# Fitting a helical minibinder to an antibiotic biosynthesis monooxygenase

The surface this binder covers runs from a loop, along a helical stretch, and across neighboring strands, mixing greasy side chains with polar ones. It belongs to an antibiotic biosynthesis monooxygenase from the Terrabacteria group. The binder, a 73-residue miniprotein, meets it with helices 2, 3 and 4.

Target sequence: MFSISFIFKPGTYDDEFRRLDAATLAVAESTEGYLGSETWWSDDRTVCNAVYYWADFAHLPDFAQATTHRAAKSAYDRWYGGYQVVVAEVRGAYGDGRLPHLTSPIAKVRRPLAARDG

Starting binder: SEEEAEELLKFMQSKLAYAKSLESLEEQREVAIELFVYILQYKQDFPELAEESKEYDEFFKEYKTFNKEIMTQ

Computed backbone of the complex, before any changes:
Amino acid sequence: MFSISFIFKPGTYDDEFRRLDAATLAVAESTEGYLGSETWWSDDRTVCNAVYYWADFAHLPDFAQATTHRAAKSAYDRWYGGYQVVVAEVRGAYGDGRLPHLTSPIAKVRRPLAARDG
Amino acid sequence: SEEEAEELLKFMQSKLAYAKSLESLEEQREVAIELFVYILQYKQDFPELAEESKEYDEFFKEYKTFNKEIMTQ
Repeated sequence: MFSISFIFKPGTYDDEFRRLDAATLAVAESTEGYLGSETWWSDDRTVCNAVYYWADFAHLPDFAQATTHRAAKSAYDRWYGGYQVVVAEVRGAYGDGRLPHLTSPIAKVRRPLAARDG
Repeated sequence: SEEEAEELLKFMQSKLAYAKSLESLEEQREVAIELFVYILQYKQDFPELAEESKEYDEFFKEYKTFNKEIMTQ
């Protein structure tokens, strides 16, 4: 399992951005190995983290090809006040089973120690 | 600049050739994953060249073929 995190400060969004963003999600949903995505915001909504999960790496480059074409660099500079992209392999996950997550299929379930005593 | 884009593309081409030269499938996979980060950097920093450059297009097609081959074994 792999994850790609797009961490960014939103800039000025226009109709071109909205079309690209919708096309990006549509391509992800149609790409083999896509498991889903989640979006997290900082409390002040100045930073967004959009995370995409993939079963394997085989088809991930096909997704990347479809998502970056025909945009001028100046358009990207308007849309983002800064960004970081992180590609990670998920080596493990665990939880207490009370929060469903895209990593749940490979997660180890842990019971809280306090719940066992109580 | 076009000079920076040319340098990055040459680096990526060399890295793909290196990955193909490795005997270990696991090592090839590690290099292919690392190389994908540089591909993302190229597309973000030089989007017009990523769309218009025949040399980049041929590189990326070769990379995709290689990556699918090694990831599906």

Every structure here is model-generated, and every effect on binding is predicted from those structures rather than measured. Each mutant carries one substitution and is compared with the parent, the best design up to that point. Contacts can vary a little between models of the same parent.

## Where helices 2 and 3 meet the target

First comes P47Y, and its predicted effect on binding is neutral. The binder's Pro47, in helix 3, rests against the target's Lys73 and Tyr76. Tyrosine keeps Lys73 and trades Tyr76 for Ala72, while the binder's Glu51 slips off the target's Arg70. The larger ring seems only to reshuffle contacts, and the parent keeps proline.

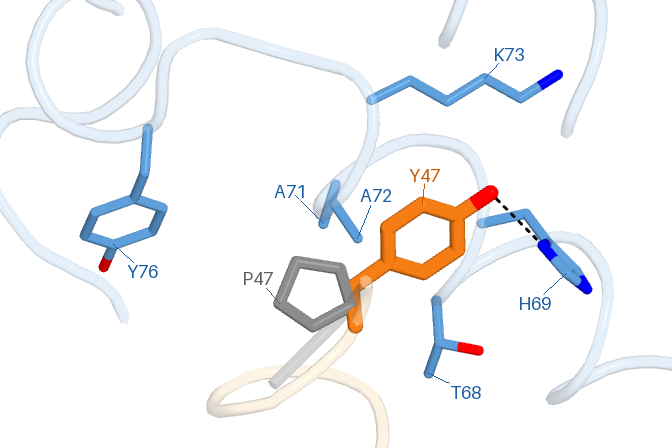
P47Y beside the target's Ala72, Lys73 and Tyr76, with the old side chain in gray, the new one in orange and target residues in blue. These views use one predicted model apiece and draw its polar contacts as dashes; a bond that most other predictions lack is treated as absent in the text.

The binder is altered by Q44F, and its predicted grip tightens. Gln44, in helix 2, lies against the target's Tyr83. Phenylalanine keeps that contact and reaches Val85 on the same strand, and the binder's Lys68 picks up the target's His59. A nonpolar ring probably suits this aromatic and aliphatic patch better than an amide does. This mutant becomes the parent.

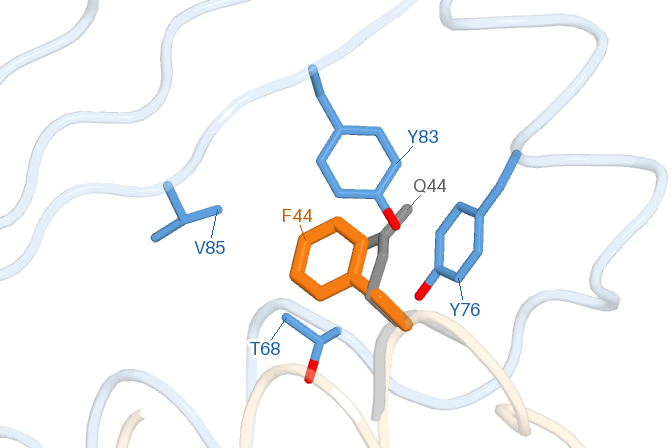
Q44F with the target's Thr68, Tyr76, Tyr83 and Val85.

The thing to know about E51P is that it leaves the predicted interaction about where it was. In helix 3, Glu51 touches the target's His69 and Arg70 and hydrogen-bonds to the Arg70 backbone. Proline makes no lasting contact with the target, which suggests that glutamate contributes little on balance. The substitution is not kept.

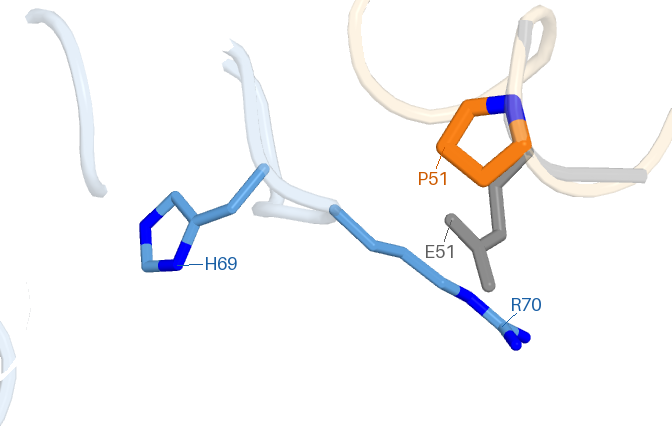
E51P near the target's His69 and Arg70.

Here's what K43Q does: it raises predicted affinity. Lys43, in helix 2, leans on the target's Gln65 and Thr68. Glutamine holds both and, in this comparison, adds a hydrogen bond to Thr68, though the binder's Pro47 loses the target's Tyr76. A neutral amide can both donate and accept hydrogen bonds, which plausibly suits these uncharged polar partners. Gln43 joins Phe44 in the parent.

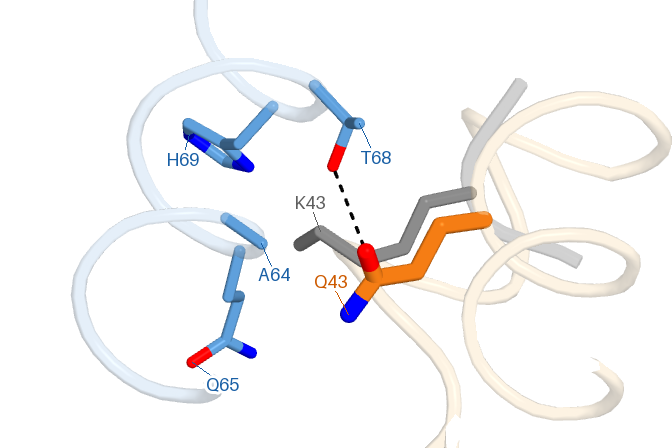
K43Q with the target's Ala64, Gln65, Thr68 and His69.

## Helix 4 along the target's loop

Modeling suggests that with M71Q the binder retains its affinity. Met71, near the end of helix 4, lies over the target's Phe57 and Ala58, and glutamine covers the same residues. Both side chains are flexible and unbranched near the backbone, so shape may matter more here than polarity. Methionine stays.

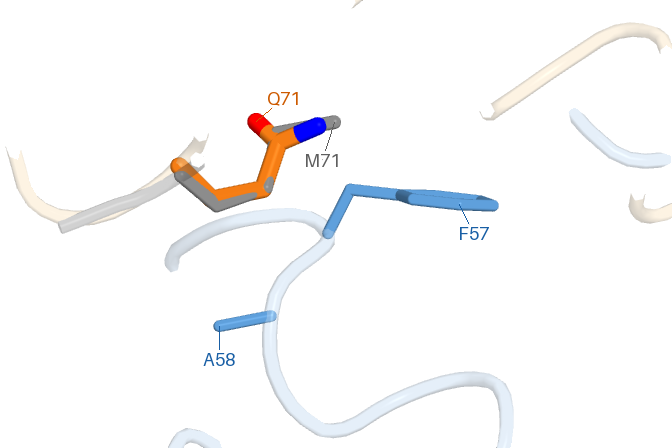
M71Q against the target's Phe57 and Ala58.

For N67V, the computed effect is neutral. The binder's Asn67 hydrogen-bonds to the backbone of the target's Phe57 and Ala58 and also nestles against Phe57. Valine gives up those bonds but makes nonpolar contact with both residues. Elsewhere, the binder's Phe36 gains the target's Ile4, while the binder's Lys68 loses its salt bridge to the target's Asp62. Packing may roughly repay the lost polar interactions, and the parent is unchanged.

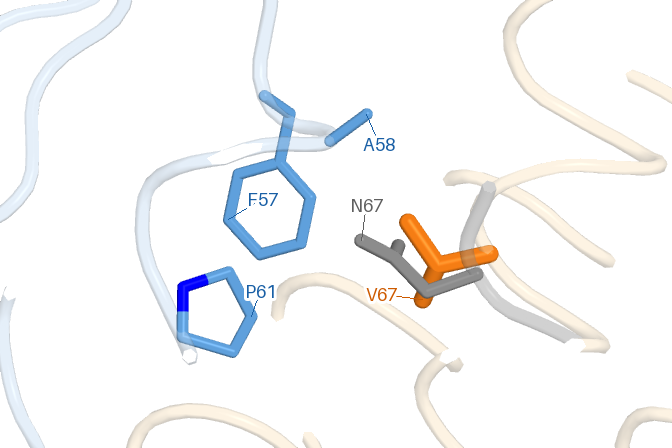
N67V with the target's Phe57, Ala58 and Pro61.

With K68S, the modeled grip remains much as it was. The binder's Lys68 touches the target's His59 and forms a salt bridge with Asp62, whereas serine only grazes Ala58 and His59. Meanwhile the binder's Gln43 and Tyr56 gain hydrogen bonds to the target's Gln65. Either these compensate, or the salt bridge is worth little, as is common where water competes. Lysine is retained.

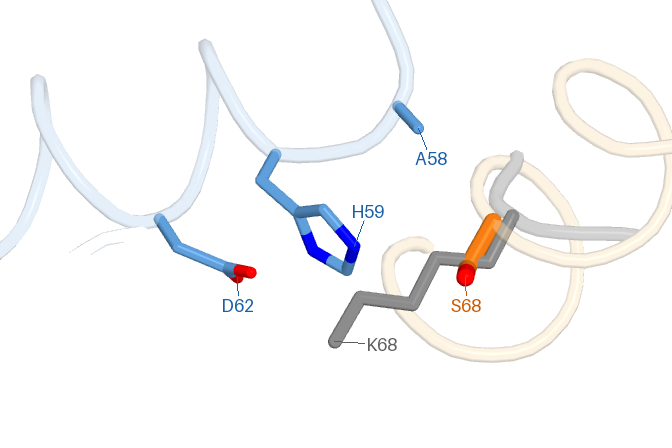
K68S near the target's Ala58, His59 and Asp62.

## Around the target's Tyr83 and Lys73

D45E leaves the predicted interaction essentially alone. The binder's Asp45, in helix 2, only brushes the target's Tyr83, and glutamate finds no stable partner on the target. Lengthening the side chain while keeping its charge seems to matter little at this fringe, so aspartate stays.

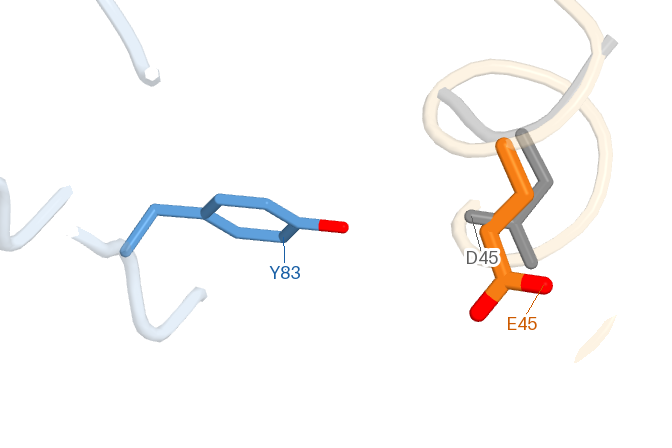
D45E beside the target's Tyr83.

What F44K does is lower predicted affinity. In the parent, Phe44 spreads across the target's Thr68, Tyr76, Tyr83 and Val85. Lysine keeps only the tyrosines, and the binder's Gln43 stops packing against the target's Gln65. New contacts from the binder's Val37 and Pro47 do not make up the difference. Like the earlier glutamine, lysine misses Val85, which supports the idea that this site favors a broad nonpolar ring. Phenylalanine stays.

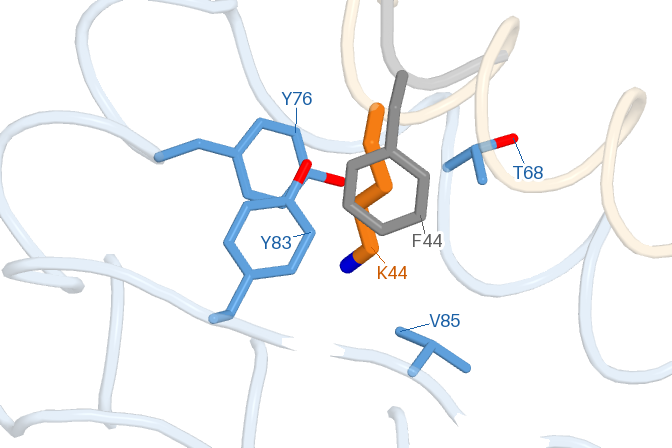
F44K with the target's Thr68, Tyr76, Tyr83 and Val85.

Modeling indicates that with E51L the binder gains affinity. Here the parent's Glu51 touches the target's His69 and Lys73 and forms a salt bridge with the latter. Leucine gives up the bridge, keeps both neighbors and adds Ala72. The binder's Phe36 also gains the target's Ile4, and the binder's Gln43 and Tyr56 hydrogen-bond to the target's Gln65. Since proline, which does not reach this surface, brings no gain, the benefit likely comes from nonpolar packing more than from removing the charge. Leu51 is carried forward.

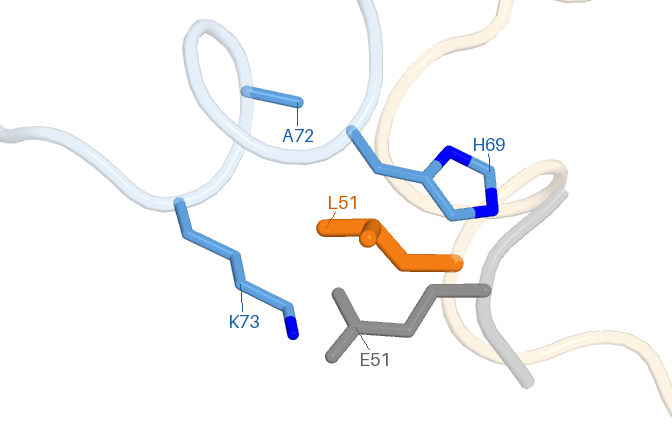
E51L against the target's His69, Ala72 and Lys73.

## In and around the target's Phe57 patch

N67S is predicted to be unfavorable for binding. Serine loses the hydrogen bonds that Asn67 makes to the backbone of the target's Phe57 and Ala58, and hardly reaches Phe57. Farther off, the binder's Leu51 loses the target's Ala72, and the hydrogen bonds to the target's Gln65 disappear. Valine offers packing in place of asparagine's bonds, but serine seems too small to offer either. Asparagine stays.

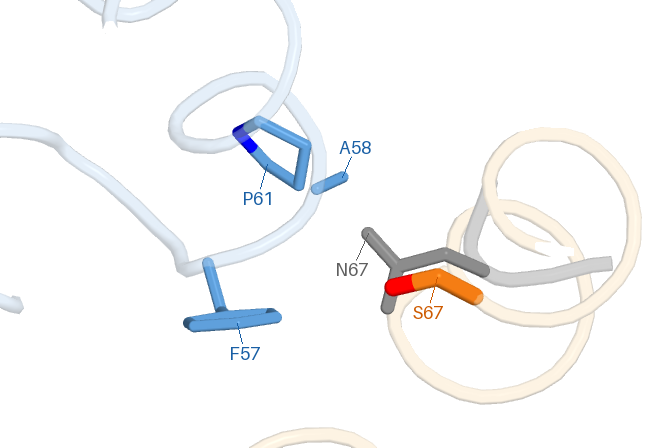
N67S with the target's Phe57, Ala58 and Pro61.

When the binder is altered by F36Y, its computed grip loosens. Phe36, in helix 2, sits in a hydrophobic pocket formed by the target's Ile4, Phe57, Leu60, Pro61, Ala64 and Val87. Tyrosine keeps all but Ile4, and the binder's Leu40, Gln43 and Phe44 each give up some packing. The added hydroxyl probably fits poorly in such greasy surroundings and nudges the helix. The parent keeps Phe36.

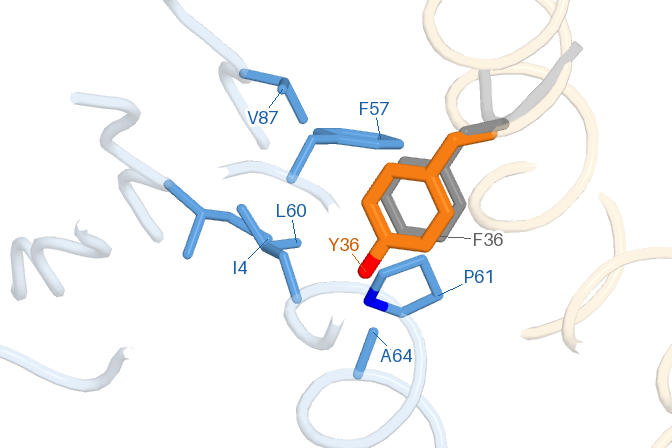
F36Y among the target's Ile4, Phe57, Leu60, Pro61, Ala64 and Val87.

The thing to know about L35I is that it weakens the predicted interaction. Neither side chain at this helix 2 position has a stable contact with the target, and the only loss is packing between the binder's Lys64 and the target's Asp62. The contacts don't really explain the result, though isoleucine, which branches at its beta carbon, may sit less comfortably in the helix. Leucine stays.

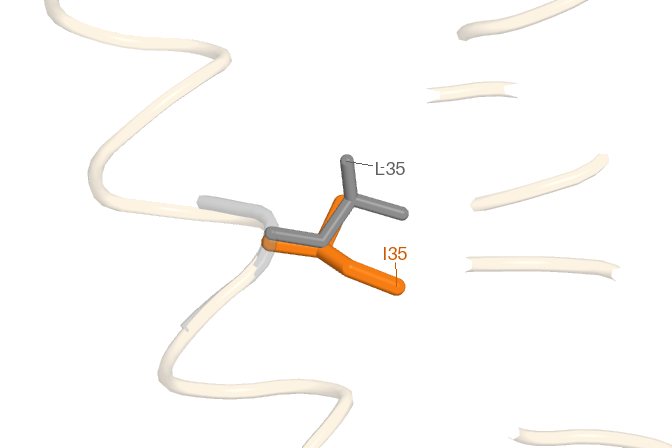
L35I, with no target residue close enough to be drawn.

Here's what M71I does: it sharply lowers predicted affinity. Met71 covers the target's Phe57 and Ala58, while isoleucine leaves Phe57 and touches Asp56 and Ala58. The binder's Asn67 loses its bond to the Phe57 backbone, Gln43 its bond to the target's Thr68, and Leu51 its contact with the target's Ala72. Because glutamine is tolerated, the likely problem is a short, branched shape that misses Phe57. The mutant is dropped.

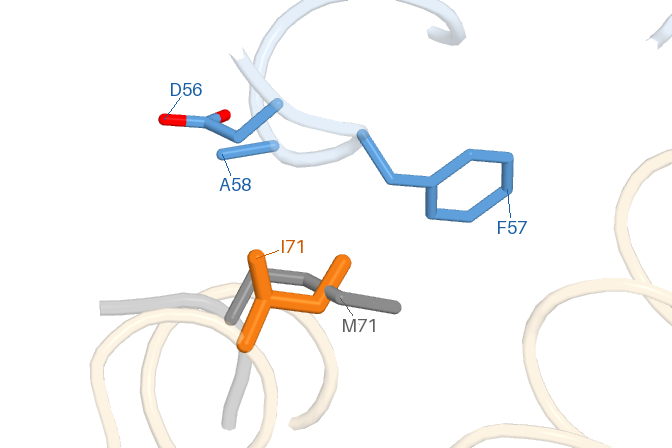
M71I with the target's Asp56, Phe57 and Ala58.

## Helix 3 and the face of helix 2

In the models, L51I lets the binder retain about the same affinity. Leu51 lies against the target's His69, Ala72 and Lys73, and isoleucine keeps all but Ala72. That contact therefore looks dispensable, and either sizable aliphatic side chain appears to serve. The parent keeps leucine.

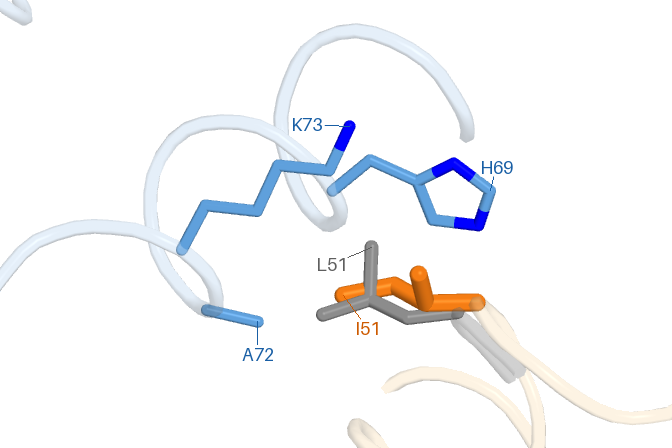
L51I against the target's His69, Ala72 and Lys73.

For L40Y, the predicted effect is strongly unfavorable. The binder's Leu40 rests on the target's Val85, and tyrosine extends to Phe6 and Ala64 as well. But the binder's Gln43 loses both its hydrogen bond and its packing with the target's Gln65, and Phe44 comes away from the target's Trp79. The bulky ring may wedge the surfaces apart, gaining contacts at its neighbors' expense. Leucine stays.

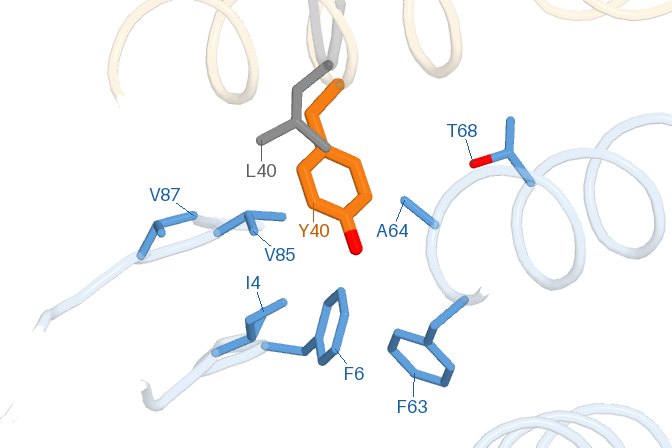
L40Y with the target's Phe6, Ala64, Val85 and surrounding residues.

With D45I, the modeled grip loosens a great deal. Asp45 only skims the target's Tyr83, and isoleucine makes no persistent contact. The binder's Leu40 loses the target's Val85, and Gln43 detaches from the target's Gln65. Glutamate also lacks contact here yet is tolerated, so direct contacts don't explain the drop. Losing the charge or adding a branched hydrophobic group may unsettle this part of helix 2. Aspartate stays.

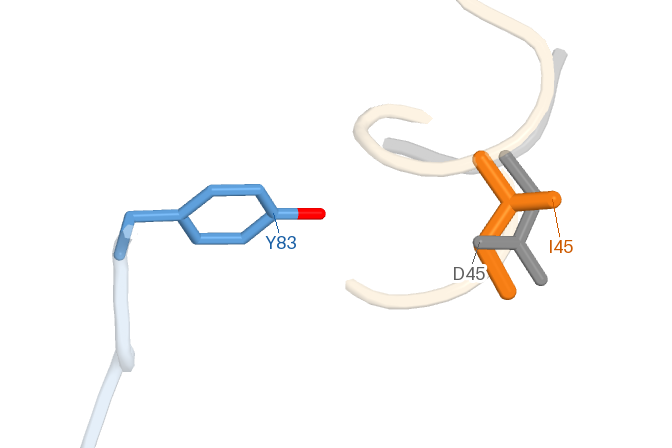
D45I beside the target's Tyr83.

Modeling suggests that with F36I the binder loses much of its affinity. Of the whole pocket that Phe36 fills, isoleucine reaches only the target's Phe57. The binder's Arg29 and Ala32 also settle on Phe57, and Arg29 forms a salt bridge with the target's Glu89, but the binder's Leu40, Gln43 and Leu51 all lose contacts. Taken with the tyrosine result, this implies that the pocket needs a side chain both large and wholly nonpolar. Phenylalanine stays.

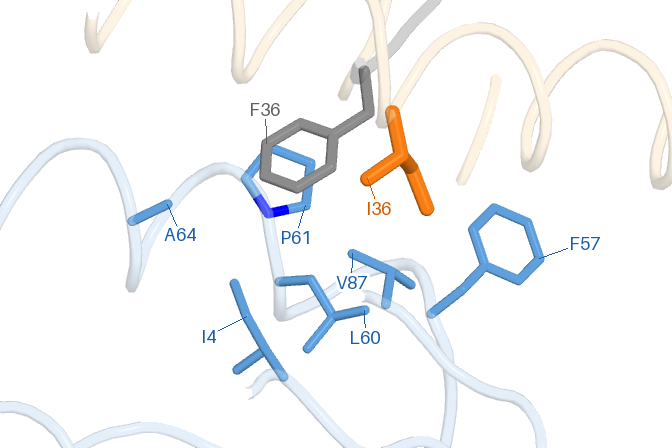
F36I among the target's Ile4, Phe57, Leu60, Pro61, Ala64 and Val87.

## The interface as a whole

The best design carries K43Q, Q44F and E51L. It is predicted to bind far better than the starting binder, and its interface is modeled with confidence.

Final binder: SEEEAEELLKFMQSKLAYAKSLESLEEQREVAIELFVYILQYQFDFPELALESKEYDEFFKEYKTFNKEIMTQ

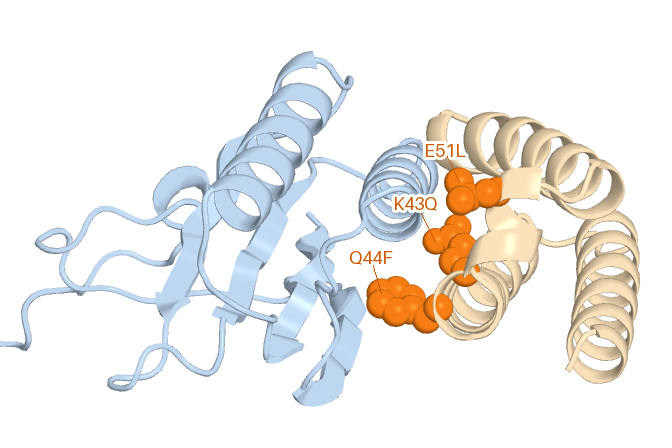
The final complex, with the target in pale blue, the binder in pale orange and the side chains that differ from the start as orange spheres.

The predictions favor a hydrophobic center on binder helix 2: Phe36 in the pocket between the target's strands and helix, a modestly sized Leu40 on the target's Val85, and Phe44 against the target's Trp79, Tyr83 and Val85. Beside it, they favor a neutral amide at binder position 43 for the target's Gln65 and Thr68, and leucine or isoleucine at 51 against the target's His69 and Lys73.

Along the target's Phe57 loop, binder position 67 does best with backbone hydrogen bonds from asparagine or packing from valine, and 71 with a long, flexible methionine or glutamine. The binder's Ile33, Tyr56, Phe60, Tyr63 and Lys64 also contact the target but go untested, while positions 47 and 68 tolerate the substitutions tried.

The models disfavor tyrosine or isoleucine at binder position 36, a bulky tyrosine at 40, lysine at 44, serine at 67 and isoleucine at 71. They also favor keeping leucine at 35 and an acidic residue at 45, where isoleucine lowers predicted affinity even though those positions have little or no contact with the target.